# Side-chain changes in a nanobody modelled against an Hpt domain

The starting design is a 116-residue nanobody modelled against a largely helical surface of an Hpt domain-containing protein from Neolewinella agarilytica.

Target sequence: MASGDLSFKQELIDVYLRDLTQMKRQLSKAFSERDFVSLKRVFHTLKSNAKVLGSDSLSALCLVLEKASEGKDLKRVASLLPEFSSQVKMHERDLKKSIKGLS

Starting nanobody: EVQLVESGGGLVQAGGSLRLFCAASGFTDKDHVDAWLRQAPGKRREWVALILHDQFIAYADSVKDRFTISRDNAKNTVSLQMNSLKPEDTAIYFCARLEQGFKILWGQGTQVTVSS

Folding the sequences together gives this model.
Amino acid sequence: MASGDLSFKQELIDVYLRDLTQMKRQLSKAFSERDFVSLKRVFHTLKSNAKVLGSDSLSALCLVLEKASEGKDLKRVASLLPEFSSQVKMHERDLKKSIKGLS
Amino acid sequence: EVQLVESGGGLVQAGGSLRLFCAASGFTDKDHVDAWLRQAPGKRREWVALILHDQFIAYADSVKDRFTISRDNAKNTVSLQMNSLKPEDTAIYFCARLEQGFKILWGQGTQVTVSS
């Protein structure tokens, strides 16, 4: 039971970290192209994933960014990107640490 | 009260197909990850397939291109279509759901036996 849980968590986190890398590329492209539809979609998805994977703070920030994207408020999105980048890095670090702590 | 119940297991000849179902009830969270894992006799439980948000899907290399995971949110079910079955696929298959805070919910499992 416990080792099956660890294996599942490890694989899920690995899959999610790869997906997160893809989402960061999508966000970078969408921001440079002022593609608010894509910005809203990716922030919406990350809001949900971050909540499931234990980052309420990143999830809350993604909600703000999703709403700013829906409102086509590029200035607000840009102003929040440094905090978003910081929160993503912390989320990634915490996930990697949780795998090591379970080993 | 949260329950996951697997069904669809059984005995099948090598090369055959089976479809497993996982019914979920009592869940209130809309954000979750669903997965299938399996445990063969004498081996550790291993993941088989998982589905994240919006159909982001991953498979273990051993089942890639033979198994397909799908989710029906309206029926709150997850299924695993297993084609081209091999004796090595013989295992107890478990569905699992990851909810907020890394809470993992497990079903009781369903036996799949692939005869040569």
């Amino acid at each position: 039971m416990a080792s099956g849980d660890l294996s599942f968590k490890q694989e899920l986190i690995d899959v999610y970290l790869r997906d997160l890398t893809q989402m960061k590329r999508q966000l970078s492209k969408a921001f440079s192209e002022r593609d608010f539809v894509s910005l809203k979609r990716v922030f919406h998805t990350l809001k949900s994933n971050a909540k499931v994977l234990g980052s309420d703070s990143l999830s809350a920030l993604c909600l703000v960014l999703e709403k700013a994207s829906e409102g086509k408020d590029l200035k607000r999105v840009a102003s929040l990107l440094p905090e978003f980048s910081s929160q993503v890095k912390m989320h990634e670090r915490d996930l990697k640490k949780s795998i090591k702590g379970l080993s | 009260e949260v329950q996951l119940v697997e069904s669809g297991g059984g005995l099948v000849q090598a090369g055959g197909s089976l479809r497993l179902f996982c019914a979920a009830s009592g869940f209130t969270d809309k954000d979750h990850v669903d997965a299938w894992l399996r445990q063969a006799p004498g081996k550790r439980r291993e993941w088989v397939a998982l589905i994240l948000h919006d159909q982001f899907i991953a498979y273990a290399d051993s089942v890639k291109d033979r198994f397909t995971i799908s989710r029906d949110n309206a029926k709150n079910t997850v299924s695993l279509q297993m084609n081209s079955l091999k004796p090595e696929d013989t295992a107890i298959y478990f569905c699992a759901r990851l909810e907020q805070g890394f809470k993992i919910l497990w079903g009781q499992g369903t036996q799949v036996t692939v005869s040569s």

Numbering is sequential along each chain rather than following an antibody scheme. All structures are predictions, and each verdict on binding comes from scoring them, not from experiment.

The nanobody uses both its loops and its framework. Its V33, A35, L37, L50 and L98 cover the target's hydrophobic F8 and L12, with L98 also reaching target V52. In CDR1, D31 hydrogen-bonds to target S48, while F56 of CDR2 lies against target V15 and D19. CDR3 adds F102 and I104 around target K9, and framework W106 hydrogen-bonds to target D5.

Each candidate is made from, and compared with, the best design so far, called the baseline.

## L98R

The CDR3 change L98R scores below the baseline. Leucine sits against target F8, L12 and V52, whereas the arginine candidate has no reliable pose. A charged group is probably hard to accommodate among these nonpolar side chains, so leucine stays.

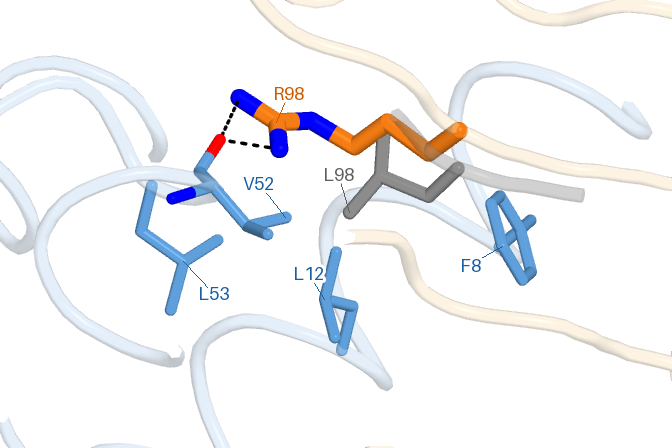
L98R beside target F8, L12, V52 and L53, with the old side chain gray, the new one orange and target residues blue. Each close-up shows one of several predicted models, with close polar atoms joined by dashes; the text counts only contacts that most of the models share.

## D31Y and F102N

Together, D31Y in CDR1 and F102N in CDR3 leave predicted affinity about level. Tyrosine trades the hydrogen bond to target S48 for packing against target K51 and V52. Asparagine only grazes target K9, where phenylalanine contacts target K9, I13, L53 and L95, and binder L98 loses target V52. The new packing may offset these losses, or the lost contacts may matter little. Neither change is kept.

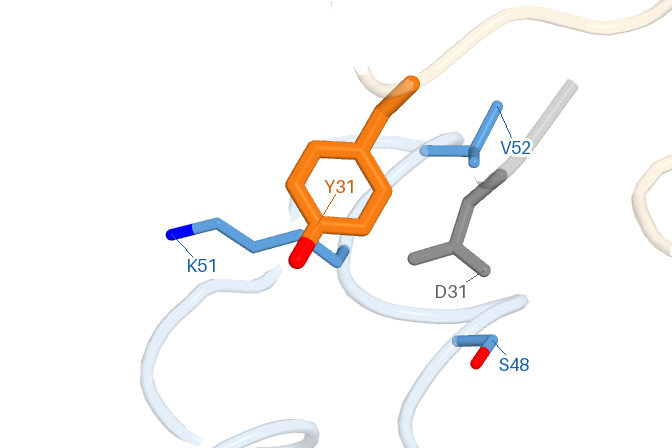
D31Y with target S48, K51 and V52.

## A58S and E99L

The candidate carrying A58S in CDR2 and E99L in CDR3 scores on a par with the baseline. Alanine rests on target V15, while serine merely brushes target E11 and V15. Position 99 stays at the fringe of target V52 whether charged or nonpolar. Little contact is exchanged, and the baseline stands.

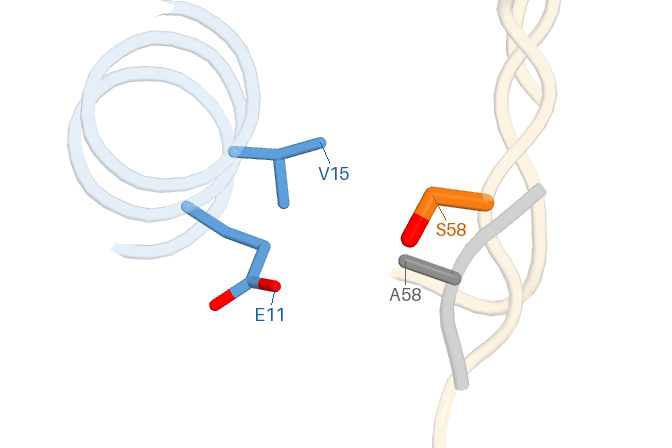
A58S with target E11 and V15.

## G101A

With G101A in CDR3, the modelled interface is essentially unchanged. Glycine skims target K51 and V52, and alanine skims only V52. The added methyl group finds no substantial packing and is not carried forward.

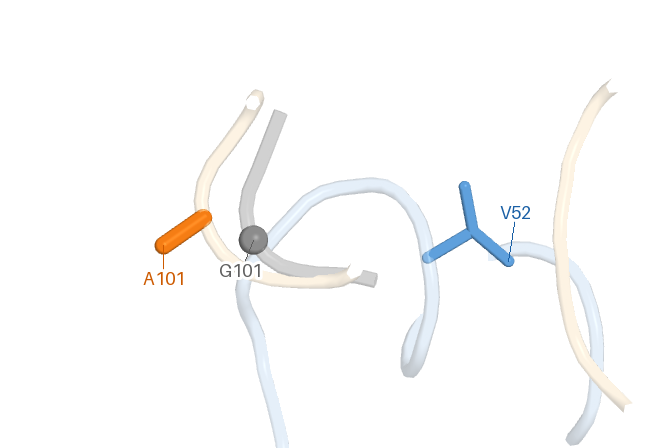
G101A beside target V52.

## D31L and A35R

Combining the CDR1 changes D31L and A35R brings a predicted loss. Leucine cannot reproduce the aspartate's hydrogen bond to target S48, and arginine puts a long, charged chain where alanine meets target F8. Crowding at F8 is a plausible cause, but the pose is uncertain and the effects cannot be separated. Both changes are dropped.

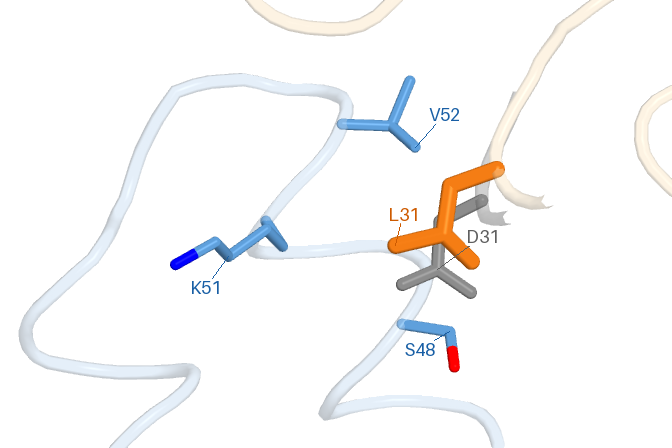
D31L with target S48, K51 and V52.

## L50Y and I104F

A candidate with L50Y in CDR2 and I104F in CDR3 is expected to be a weaker binder. In the baseline, L50 contacts target L12, and I104 lies along target D5, F8 and K9. Rigid aromatic rings may fit these spaces poorly, though no dependable pose emerges to confirm this. The aliphatic residues remain.

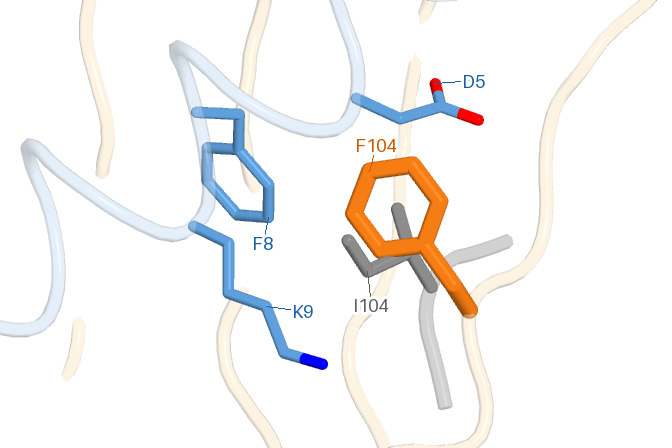
I104F with target D5, F8 and K9.

## D31S

On its own, D31S in CDR1 produces neither a predicted gain nor a loss. Serine preserves both the hydrogen bond and the packing at target S48, suggesting that this contact does not need a negative charge. The baseline keeps aspartate.

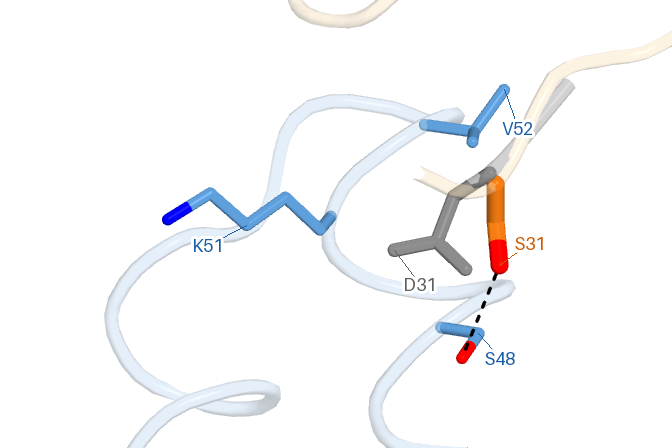
D31S with target S48, K51 and V52.

## L52K and Q100K

When L52K in CDR2 joins Q100K in CDR3, predicted affinity decreases. Binder L52 lightly touches target L12 and Y16, and Q100 lies against target K51. The candidate cannot be placed with confidence. One lysine might be repelled by target K51, or the other might sit badly by the nonpolar L12, but neither explanation is isolated. The pair is discarded.

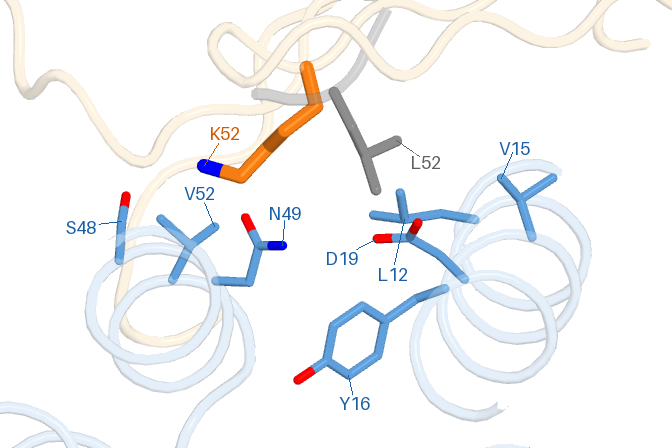
L52K laid onto the earlier design's pose, with nearby target residues including L12, Y16, S48 and N49.

## H53F and L98Y

With H53F in CDR2 and L98Y in CDR3, the modelled interface deteriorates. Histidine is at the edge of target T45 and N49, while leucine occupies the patch of target F8, L12 and V52. No trustworthy pose results. Tyrosine may be too bulky or polar for that patch, although the phenylalanine could also contribute. Neither is retained.

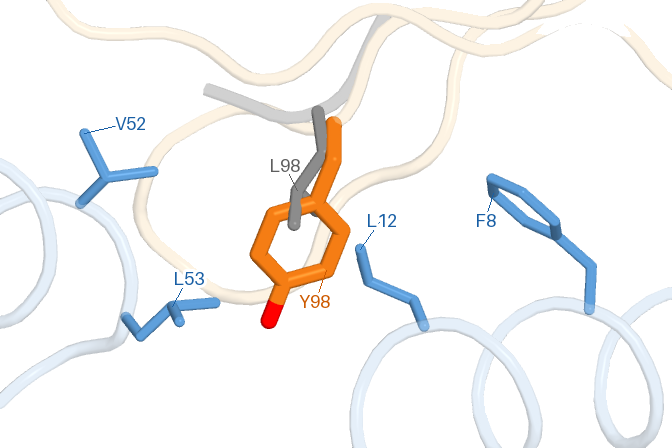
L98Y with target F8, L12, V52 and L53.

## D31V and H53T

Pairing D31V in CDR1 with H53T in CDR2 gives roughly the baseline's predicted affinity. Valine gives up the hydrogen bond but packs against target S48 and V52, and threonine stays peripheral to target T45, S48 and N49. Elsewhere, binder A96 gains target F8, while A58 loses target V15 and L98 loses target V52. Contacts appear to be redistributed without net benefit, and the baseline is unaltered.

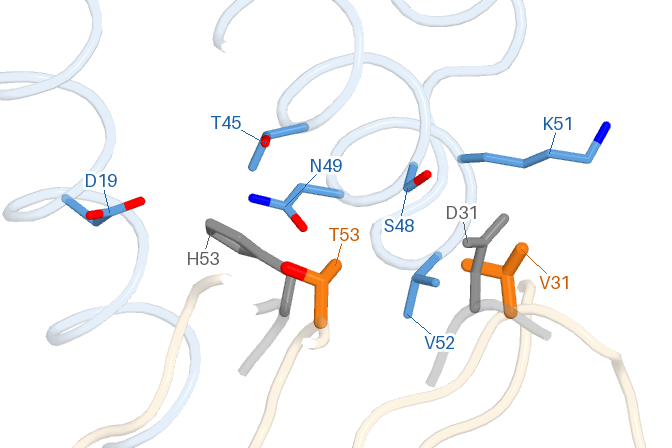
D31V and H53T with target residues including T45, S48, N49 and V52.

## D31T and F56A

The candidate with D31T in CDR1 and F56A in CDR2 scores below the baseline. Threonine could in principle still hydrogen-bond to target S48, whereas alanine removes the ring that covers target V15 and D19. Since serine is tolerated at 31, the missing ring is the likelier cause, but the pose is unresolved and F56A is not tested alone. Both changes are set aside.

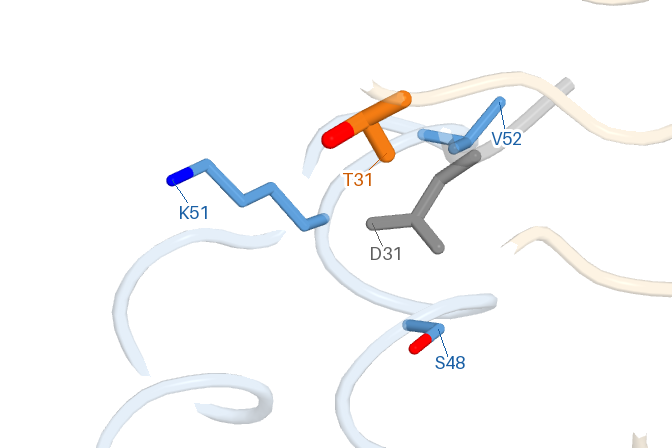
D31T with target S48, K51 and V52.

## V33I

The CDR1 change V33I yields a predicted gain. Valine contacts target L12, and isoleucine keeps that contact while extending to target V52 and L53. Its extra carbon probably fills a hydrophobic gap between these residues while preserving valine's branched shape. This candidate becomes the baseline.

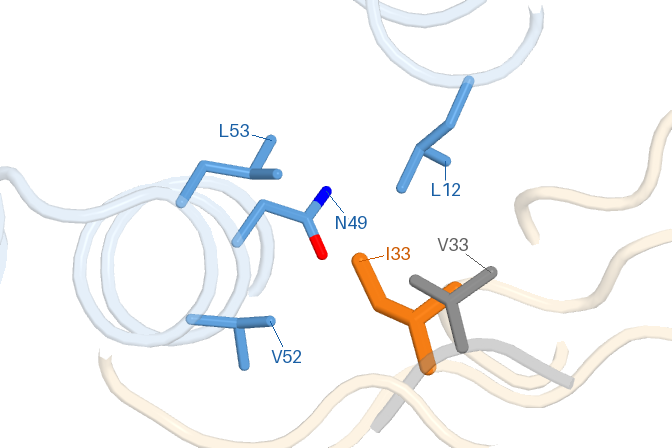
V33I with target L12, N49, V52 and L53.

## A58I and E99G

Predicted affinity falls with A58I in CDR2 and E99G in CDR3. Isoleucine contacts target V15 just as alanine does, and position 99 remains marginal to target V52. Binder F56 gains target N49, but D31 loses its packing on target S48 and G101 loses a backbone hydrogen bond to target V52. Extra bulk at 58 or extra flexibility at 99 might shift the loops. The pair is not kept.

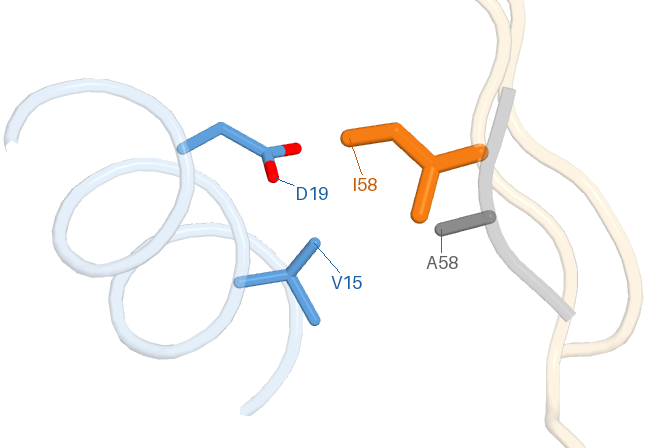
A58I with target V15 and D19.

## L52N and G101L

The modelled interface improves with L52N in CDR2 and G101L in CDR3. Asparagine exchanges leucine's packing on target Y16 for hydrogen bonds to target S48 and N49, polar partners well suited to an amide. L101 retains the backbone hydrogen bond to target V52 and reaches target I13, which binder F102 relinquishes. Binder Q55 also gains target T45, and F56 gains target L12 and Y16. Either change could drive the result, and both enter the baseline.

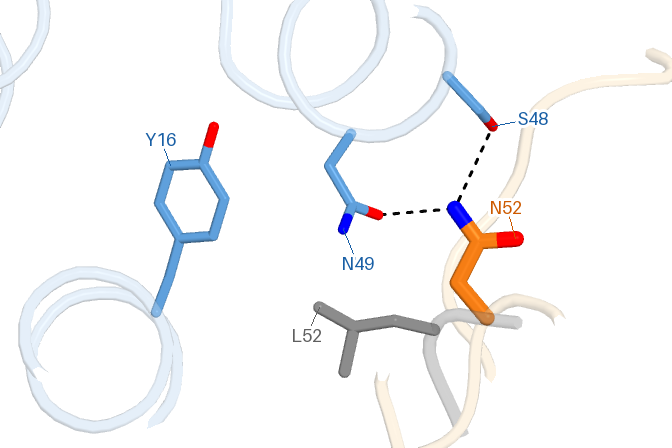
L52N with target Y16, S48 and N49.

## E99L and Q100D

Adding E99L and Q100D to CDR3 gives what is expected to be a stronger binder. Both positions only skirt target V52 before and after, so their own contacts do not explain the result. Their neighbour L101, however, gains a backbone hydrogen bond to target K9 and packing on target L53, while binder F56 loses target L12. Moving the negative charge along the loop may help CDR3 settle differently. Both changes are carried forward.

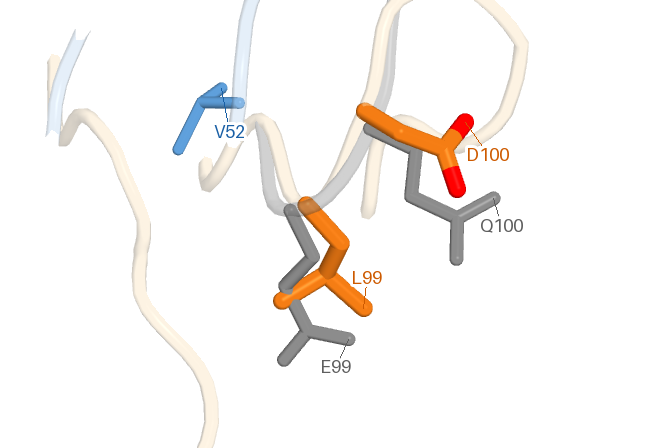
E99L and Q100D beside target V52.

## A96F

A96F, at the base of CDR3, causes a large predicted loss. Alanine makes only slight contact with target F8, and the phenylalanine candidate has no credible pose. Binder A35, L37 and W106 already surround F8, so there is probably no room for another ring. Alanine stays.

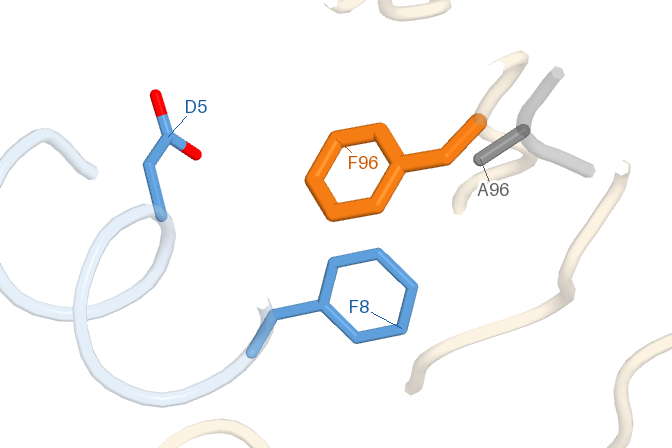
A96F with target D5 and F8.

## H53I and L98P

With H53I in CDR2 and L98P in CDR3, predicted affinity decreases sharply. In this baseline, histidine contacts target H44 and T45 and hydrogen-bonds to target S48. Isoleucine packs against T45 and S48 but cannot make that bond. Proline holds target L12 and swaps target V52 for F8, and it may also distort the backbone.

Binder N52 loses its own bond to target S48, I33 loses target L53, and L50 loses target F8. New polar links from binder D31, R45 and N52 to target H44, D5 and D19, respectively, apparently fail to compensate. Both changes are rejected.

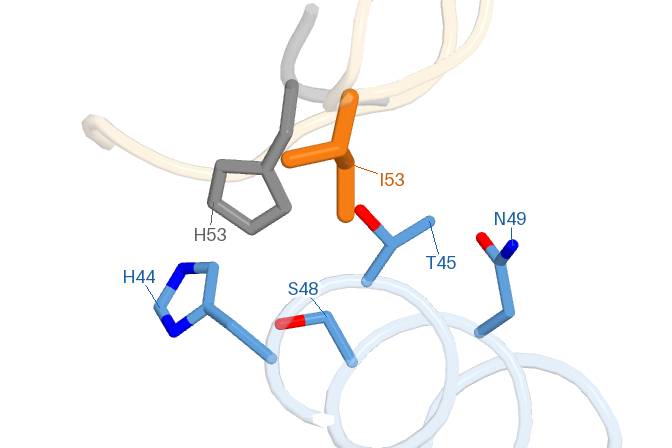
H53I with target H44, T45, S48 and N49.

## A58S

Alone, A58S in CDR2 scores far below the baseline. Both side chains make only glancing contact with target V15, but binder L50 loses target F8, F56 loses target V15, and L101 loses its backbone hydrogen bond to target V52. The hydroxyl may nudge the whole pose, though local contacts do not explain so large an effect. Its earlier neutral outcome alongside E99L suggests that tolerance depends on the surrounding sequence. Alanine is retained.

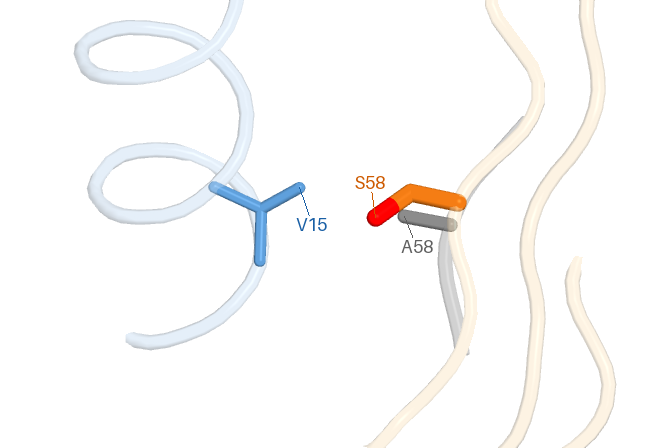
A58S beside target V15.

## The final design

The best design carries V33I, L52N, E99L, Q100D and G101L. It scores far above the starting nanobody, and its predicted interface is moderately confident.

Final nanobody: EVQLVESGGGLVQAGGSLRLFCAASGFTDKDHIDAWLRQAPGKRREWVALINHDQFIAYADSVKDRFTISRDNAKNTVSLQMNSLKPEDTAIYFCARLLDLFKILWGQGTQVTVSS

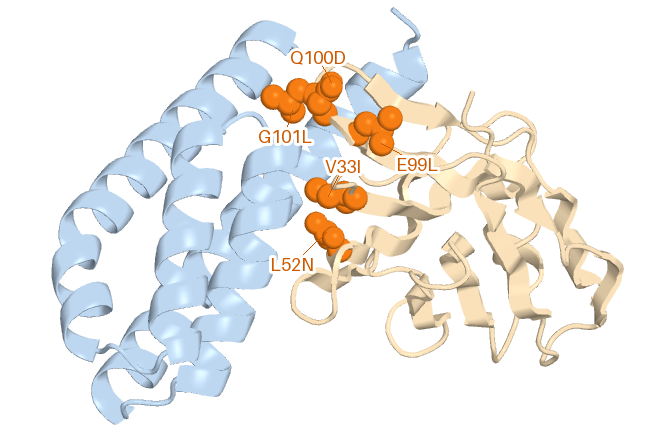
The whole final complex, with the target pale blue, the binder pale orange and side chains that differ from the start shown as orange spheres.

## What the predictions favor

The predictions favor closely fitted aliphatic side chains over the target's F8, L12, V52 and L53. Isoleucine at binder position 33 is the one individually demonstrated predicted gain. The best design surrounds it with leucines at 37, 50, 98 and 101, keeps small alanines at 35 and 96, and holds I104 and W106 against target D5 and F8. Binder F56 provides aromatic cover for target V15 and Y16.

Around target S48 and N49, the favored design offers hydrogen bonds from N52, H53 and D31, although position 31 is permissive in the starting design and accepts serine. In CDR3, L101 makes backbone hydrogen bonds to target K9 and V52, while L99 and D100 appear to help indirectly and are supported only as a pair.

The clearest changes to avoid are arginine at 98, phenylalanine at 96 and, in the final sequence, serine at 58. Paired changes also argue, less firmly, against more bulk at 35, 50 or 104, lysine at 52 or 100, tyrosine or proline at 98, and removal of the ring at 56.